A binder for this site had to cover a largely helical surface on which greasy leucine and methionine side chains lay beside charged ones. Burying the first kind without stranding the second was the chemical problem. The target was 6,7-dimethyl-8-ribityllumazine synthase from Albugo. All structures and binding changes were computed, and none was confirmed by measurement.

Target sequence: MNKAVLSLPLGRILIVAMEEPKPMIEALLLRCKDQLAKYQVQARNVHVLLLQDSDQFLLAIQQGYQANTFDGVICIGCVFPTKHRQVRPNVEDPSLPFRYDAVTHEVMEASLDMDVPIIWGVLPANDETDALEVFGLGKEEGFFAEEVATRVVKMALLNKILFCHPQKFE

Starting minibinder: SEEEFENIVLALRETKGNEEDALYFLYRIAKKYGVENPDVFKTIWEKLRKSKTEEEARRIVKRFFEEYIGR

The binder had 71 residues, so every higher number below belongs to the target. Each variant was made from the best design so far, called the parent, and compared with it.

## Variant 1

The changes were p.Tyr24Trp and p.Phe41Leu. Tyr24, in the binder's second helix, lay against target Met108, Ser111, Leu112, Val116, Pro117 and Met155, and hydrogen-bonded to Asn159 and the Val116 backbone. Phe41 had no lasting contact. The new sequence was predicted to bind more loosely. Trp24 kept much of the packing but hydrogen-bonded to Ser111 instead, and its larger ring may have fitted less well.

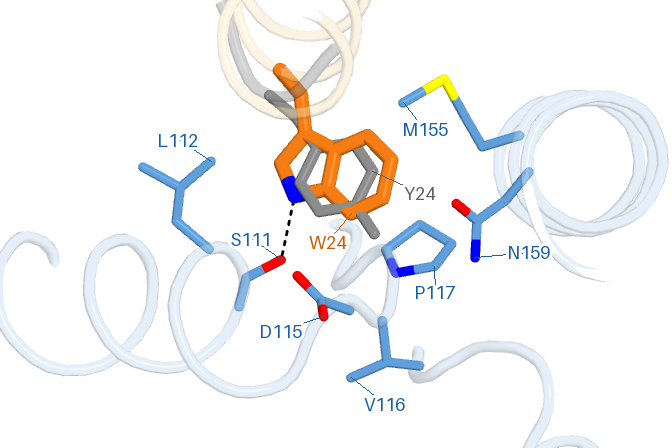
The p.Tyr24Trp change beside target Ser111, Pro117 and Met155, with the old side chain gray, the new one orange and target residues blue. Here and below, any dashes link polar atoms that lie close in one sampled model; the text counts only contacts that most of the models share.

## Variant 2

Here p.Tyr24Trp, again replacing the extensively packed tyrosine, accompanied p.Pro38Asp and p.Asp39Glu at noncontacting positions in the third helix. These left a much weaker predicted binder. Trp24 sat as before, while the first helix lost contacts with Leu158, Ile161 and Leu162. The distant changes may have disturbed the fold.

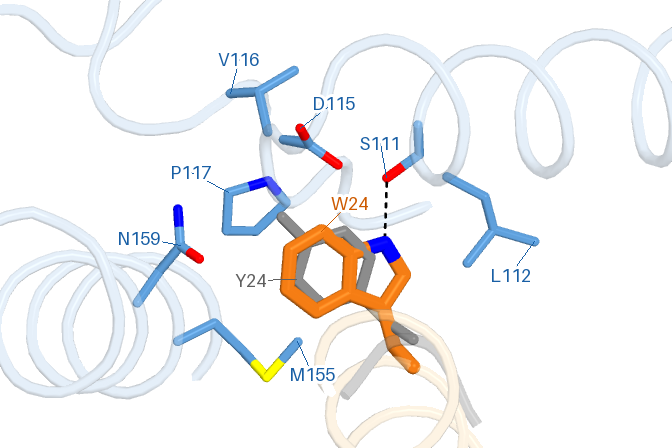
The p.Tyr24Trp change among target Leu112, Val116 and Asn159.

## Variant 3

This variant combined p.Ala11Thr, p.Tyr24Thr and p.Phe25Leu. Ala11 had touched Leu158 and Leu162, and Phe25, next to Tyr24, had covered both along with Met155, Asn159 and Phe163. The combination badly hurt predicted binding, and no reliable bound arrangement emerged. Shrinking both central rings probably removed too much buried surface.

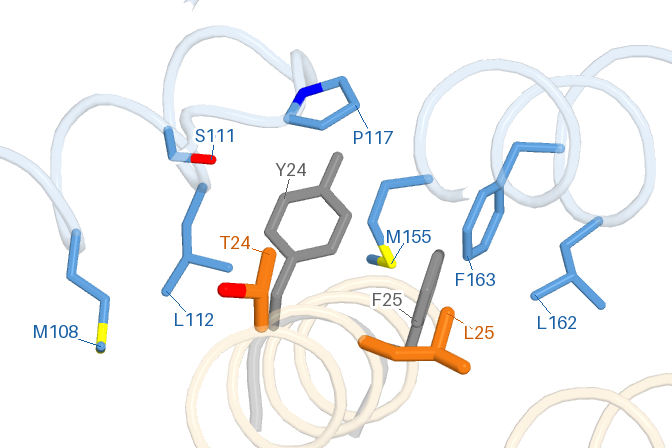
The p.Tyr24Thr and p.Phe25Leu changes near target Leu112, Met155 and Leu162.

## Variant 4

The changes were p.Ile8Val, p.Leu10Ala, p.Asp21Ala and p.Leu23Tyr. Ile8 had touched Leu162, Leu10 had touched Leu158, and Leu23 had grazed Met108. Asp21 had formed a salt bridge with Arg151 and rested on Met155. This binder fell far below the parent in the prediction and could not be placed reliably. Losing both a charge pair and nonpolar surface was a plausible cause.

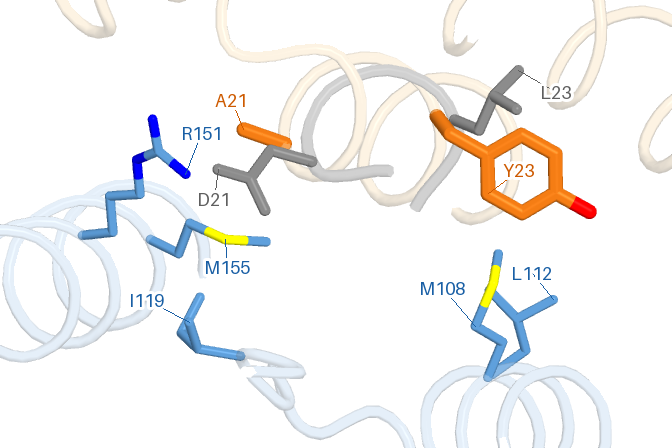
The p.Asp21Ala and p.Leu23Tyr changes near target Met108, Arg151 and Met155.

## Variant 5

Next came p.Glu14Asp, p.Asn18Trp and p.Phe25Trp. Glu14 had paired with Lys154, loop residue Asn18 had brushed Arg151, and Phe25 had covered the patch around Leu158. The sequence was predicted to bind far more loosely, with no dependable position on the target. Aspartate may have been too short to reach the lysine, or the tryptophans too bulky.

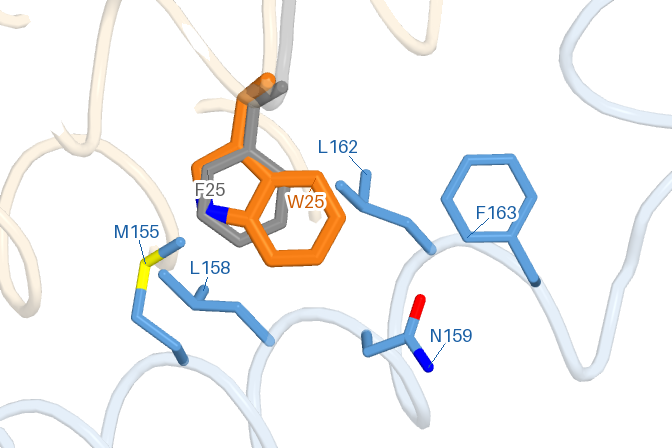
The p.Phe25Trp change beside target Met155, Leu158 and Leu162.

## Variant 6

The changes p.Glu20Ile, p.Asp21Met and p.Tyr24Thr replaced a glutamate skirting Met108 and Arg151, the aspartate paired with Arg151, and the central tyrosine. They left a far weaker predicted binder whose placement was uncertain. Both acids near the arginine and a large ring had gone, and either loss could have mattered.

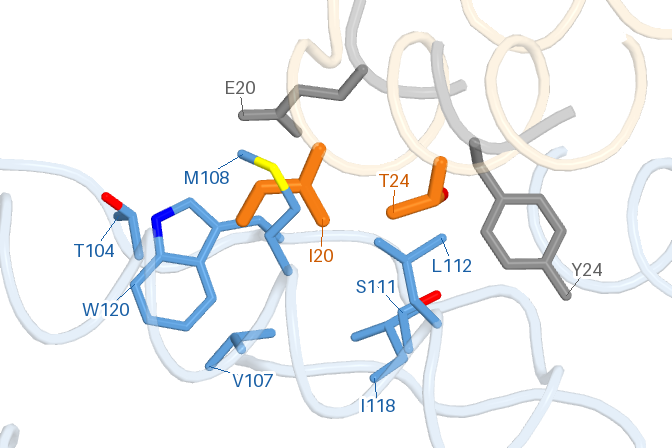
The p.Tyr24Thr and p.Glu20Ile changes near target Met108, Ser111 and Leu112.

## Variant 7

This variant carried p.Glu14Tyr, p.Phe25Tyr and p.Arg28Lys. Glu14 had engaged Lys154, and Phe25 the patch around Leu158. Arg28 had paired with Asp115, hydrogen-bonded to Asn159 and touched Leu112 and Phe163. Computed binding suffered greatly, and no convincing complex formed. Lysine kept the charge but lacked arginine's broad hydrogen-bonding group, one of several possible causes.

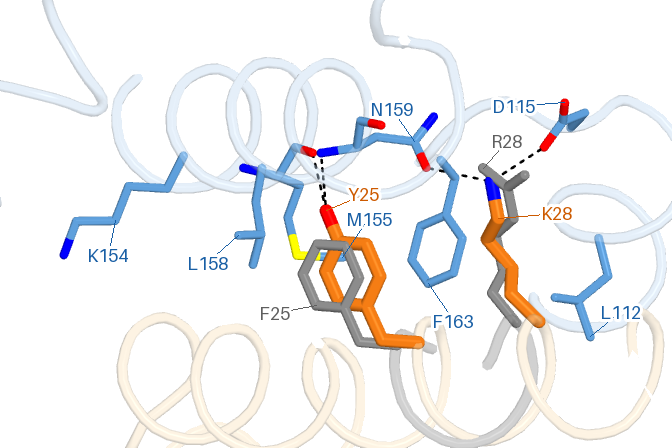
The p.Phe25Tyr and p.Arg28Lys changes near target Asp115, Asn159 and Phe163.

## Variant 8

The changes p.Glu14Asn and p.Asp21Met replaced the partners of Lys154 and Arg151. The binder bearing them greatly underperformed the parent in the prediction and found no settled position. Since both new residues were neutral, the result suggested that at least one salt bridge was important.

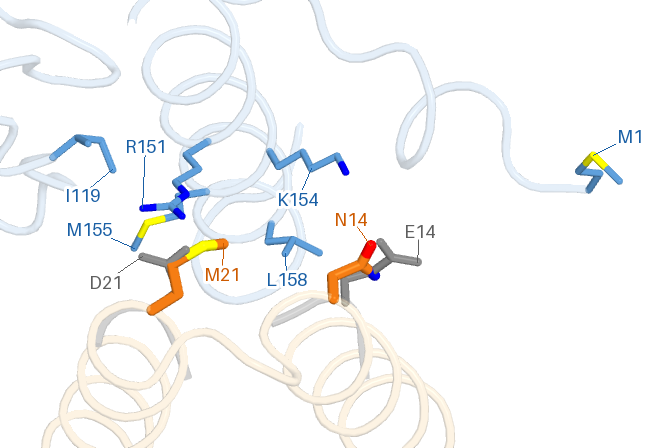
The p.Asp21Met and p.Glu14Asn changes near target Arg151, Lys154 and Met155.

## Variant 9

The changes were p.Asn18Asp, p.Tyr24Gln, p.Phe25Trp and p.Arg28Met. Asn18 had been peripheral, whereas the other residues had covered the surface from Leu112 to Phe163. The sequence was predicted to bind much more loosely, and its placement was unreliable. Putting a polar chain on nonpolar surface and removing a partner of Asp115 probably both carried a cost.

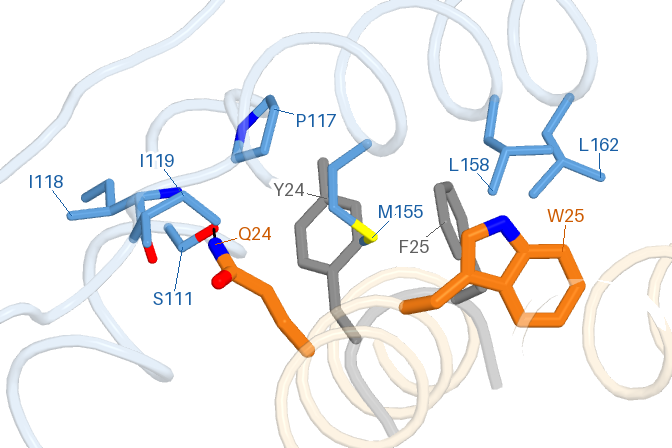
The p.Tyr24Gln and p.Phe25Trp changes near target Pro117, Met155 and Leu158.

## Variant 10

This variant combined p.Glu3Gln, p.Tyr24Phe, p.Phe25Leu and p.Lys31Arg. Glu3 had no steady contact, Tyr24 and Phe25 formed the central packing, and Lys31 bonded to Asp115 and the Leu112 backbone. The changes left a stronger predicted binder, which became the parent.

Phe24 kept most of the tyrosine's packing without its hydrogen bonds, suggesting that the ring mattered more than the hydroxyl. Leu25 rested on Met155, Arg31 preserved the lysine's interactions, and Glu20 gained a salt bridge with Arg151. No single change could be credited, but leucine at 25 was evidently acceptable, which shifted suspicion in variant 3 toward the threonines.

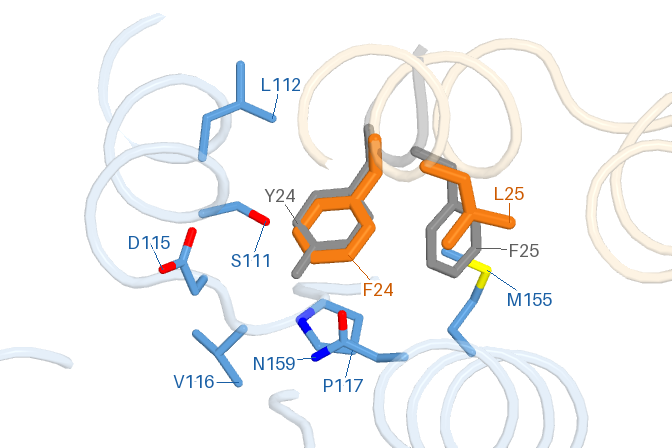
The p.Tyr24Phe and p.Phe25Leu changes near target Leu112, Pro117 and Met155.

## Variant 11

The changes p.Glu20Ile and p.Arg28Tyr replaced residues paired with Arg151 and Asp115, respectively. They severely hurt predicted binding, and no trustworthy complex was obtained. Neither replacement could form a salt bridge, which probably explained the loss.

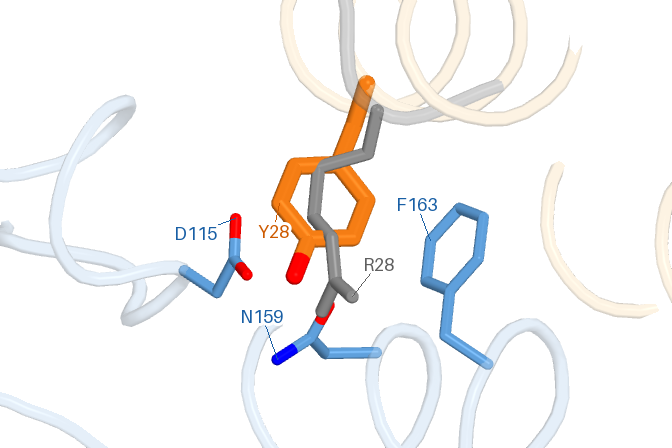
The p.Arg28Tyr change, overlaid on the parent's bound position, beside target Asp115, Asn159 and Phe163.

## Variant 12

Both p.Tyr33His, in the second helix, and p.Ala57Leu, in the fourth, replaced residues without steady target contact. This binder was predicted to outperform the parent and succeeded it. The new residues also stayed off the target, but Leu10 and Leu25 gained contact with Leu158, and Phe24 with Ser111. A small adjustment of the helices may have been responsible.

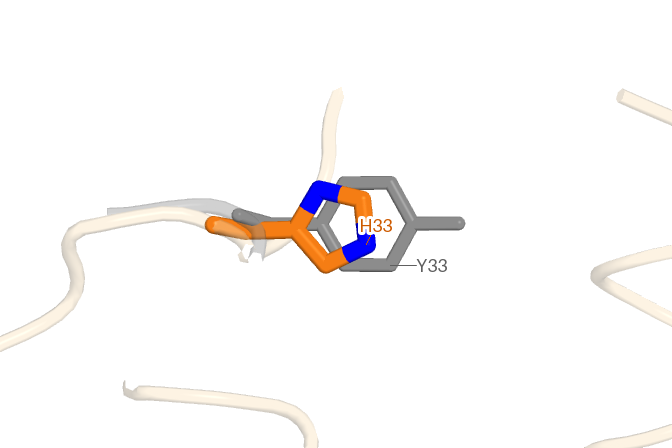
The p.Tyr33His change, with no target residue close enough to draw.

## Variant 13

The changes were p.Leu23Met, p.Ala30Gly and p.Val35Lys. Among the old residues, only Leu23 had even grazed the target, at Met108. The sequence was predicted to bind more tightly and was carried forward. None of the new residues made lasting contact. Phe24 gained Asp115, while Leu10 lost Leu158 and Leu25 lost Leu162, so the contacts did not explain the gain.

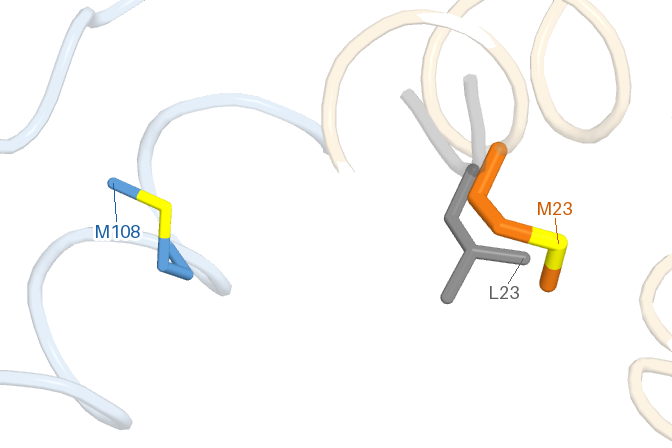
The p.Leu23Met change near target Met108.

## Variant 14

This variant carried p.Phe24Ile, p.Leu25Val and p.Arg31Met. Phe24 had spanned Ser111 to Pro117 as well as Met155 and Asn159, Leu25 had touched Met155, and Arg31 had bonded to Asp115 and the Leu112 backbone. The changes left a much weaker predicted binder. Val25 kept Met155, but Ile24 no longer reached the loop from Asp115 to Pro117, and Met31 merely rested on Leu112. Nonpolar character alone apparently could not replace the ring and the charge.

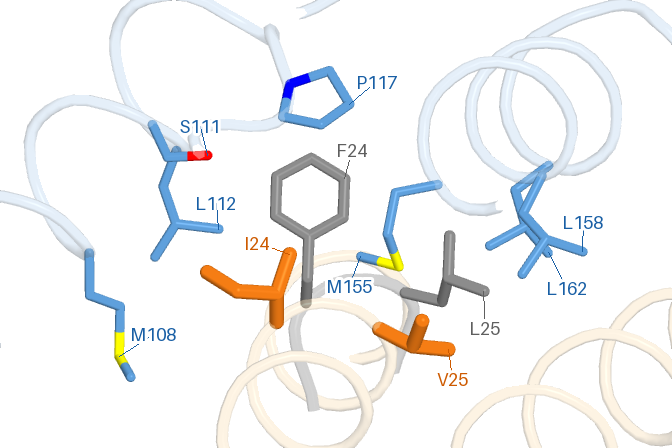
The p.Phe24Ile and p.Leu25Val changes near target Leu112, Pro117 and Met155.

## Variant 15

The changes p.Ile8Thr and p.Tyr27Leu replaced residues that grazed Leu162 and lay on Leu112, respectively. Together they neither helped nor hurt predicted binding appreciably, and the parent was retained. Thr8 remained marginal, and Leu27 touched both Leu112 and Met108. Added packing may have offset the salt bridge lost between Arg31 and Asp115.

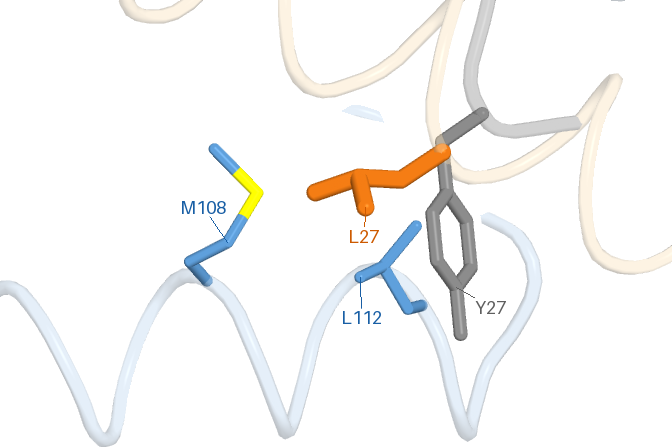
The p.Tyr27Leu change beside target Met108 and Leu112.

## Variant 16

Here p.Ile8Thr joined p.Glu20Lys and p.Leu25Tyr. Ile8 had skimmed Leu162, Glu20 had paired with Arg151, and Leu25 had rested on Met155. This binder fell far short of the parent in the prediction. Tyr25 packed more widely and gained hydrogen bonds, but Lys20 lay on Met108 with the salt bridge gone. A positive charge near Arg151, or a buried hydroxyl, may have outweighed the extra contact.

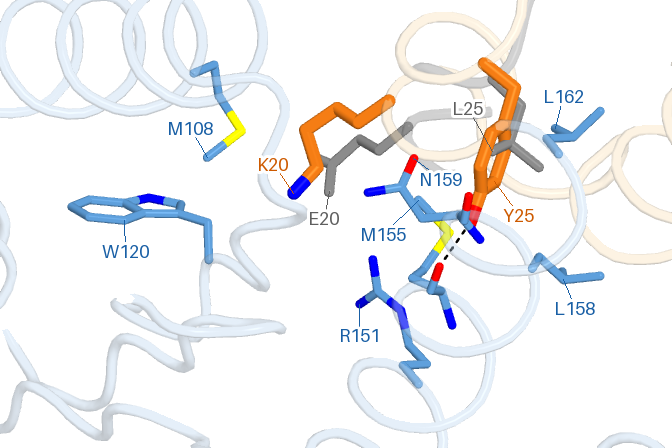
The p.Leu25Tyr and p.Glu20Lys changes near target Met108, Arg151 and Met155.

## Variant 17

The changes p.Gly17Asp, p.Phe41Leu and p.Ile69Leu lay in a loop and the third and fourth helices, all without steady target contact. The sequence was predicted to bind more tightly and became the parent. The new residues made no lasting contacts either, although Arg28 gained a hydrogen bond to the Asp115 backbone. The benefit was presumably indirect. The presence of Leu41 here also made Trp24 the likelier liability in variant 1.

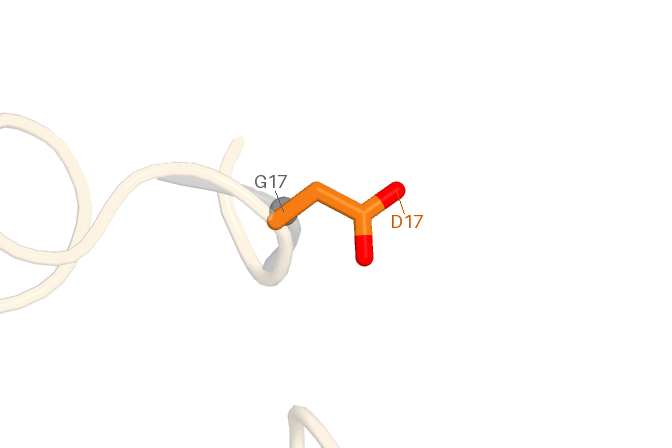
The p.Gly17Asp change, with no target residue near enough to draw.

## Variant 18

The changes p.Glu20Asp and p.Asp21Tyr replaced both partners of Arg151. They left a far weaker predicted binder. Asp20 made no steady contact, and Tyr21 lay against Ile119, Arg151 and Met155. The shorter acid apparently could not reach the arginine, and packing did not seem to replace charge pairing.

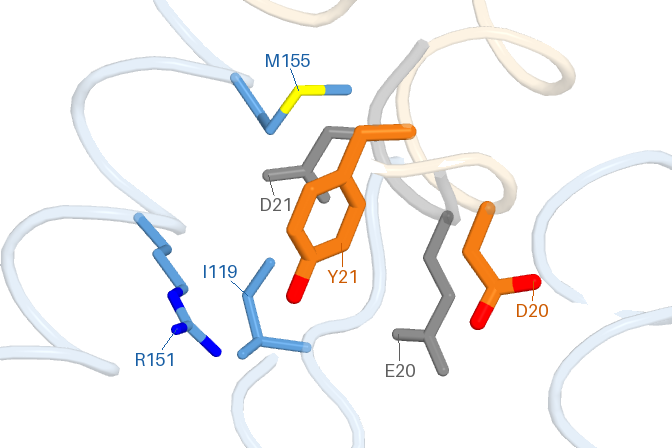
The p.Asp21Tyr and p.Glu20Asp changes near target Ile119, Arg151 and Met155.

## The resulting design

The best design was variant 17, which accumulated the changes of variants 10, 12, 13 and 17. It was predicted to bind far better than the starting design, with a confidently modelled interface.

Final sequence: SEQEFENIVLALRETKDNEEDAMFLLYRIGRKHGKENPDVLKTIWEKLRKSKTEEELRRIVKRFFEEYLGR

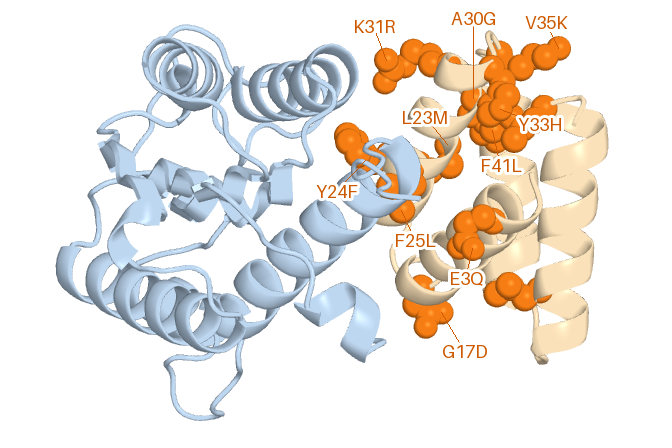
The final complex, with the target pale blue, the binder pale orange and side chains differing from the start shown as orange spheres.

The predictions favored a nonpolar center flanked by complementary charges, although grouped changes left individual contributions uncertain. At the center they favored binder Phe24 against Leu112, Val116, Pro117 and Met155, with Leu25 beside it on Met155 and Leu158. Ala11 and Ile29 extended this packing to Leu162 and Phe163. On one flank, Glu14 paired with Lys154, and Glu20 and Asp21 with Arg151. On the other, Arg28 and Arg31 met Asp115.

Positions 8 and 27 tolerated change, and several predicted gains came from outside the interface. The predictions argued against variants with tryptophan or a nonaromatic residue at 24, tyrosine or tryptophan at 25, a replacement for Arg28, or shortened, neutralized or reversed acids facing Arg151 and Lys154.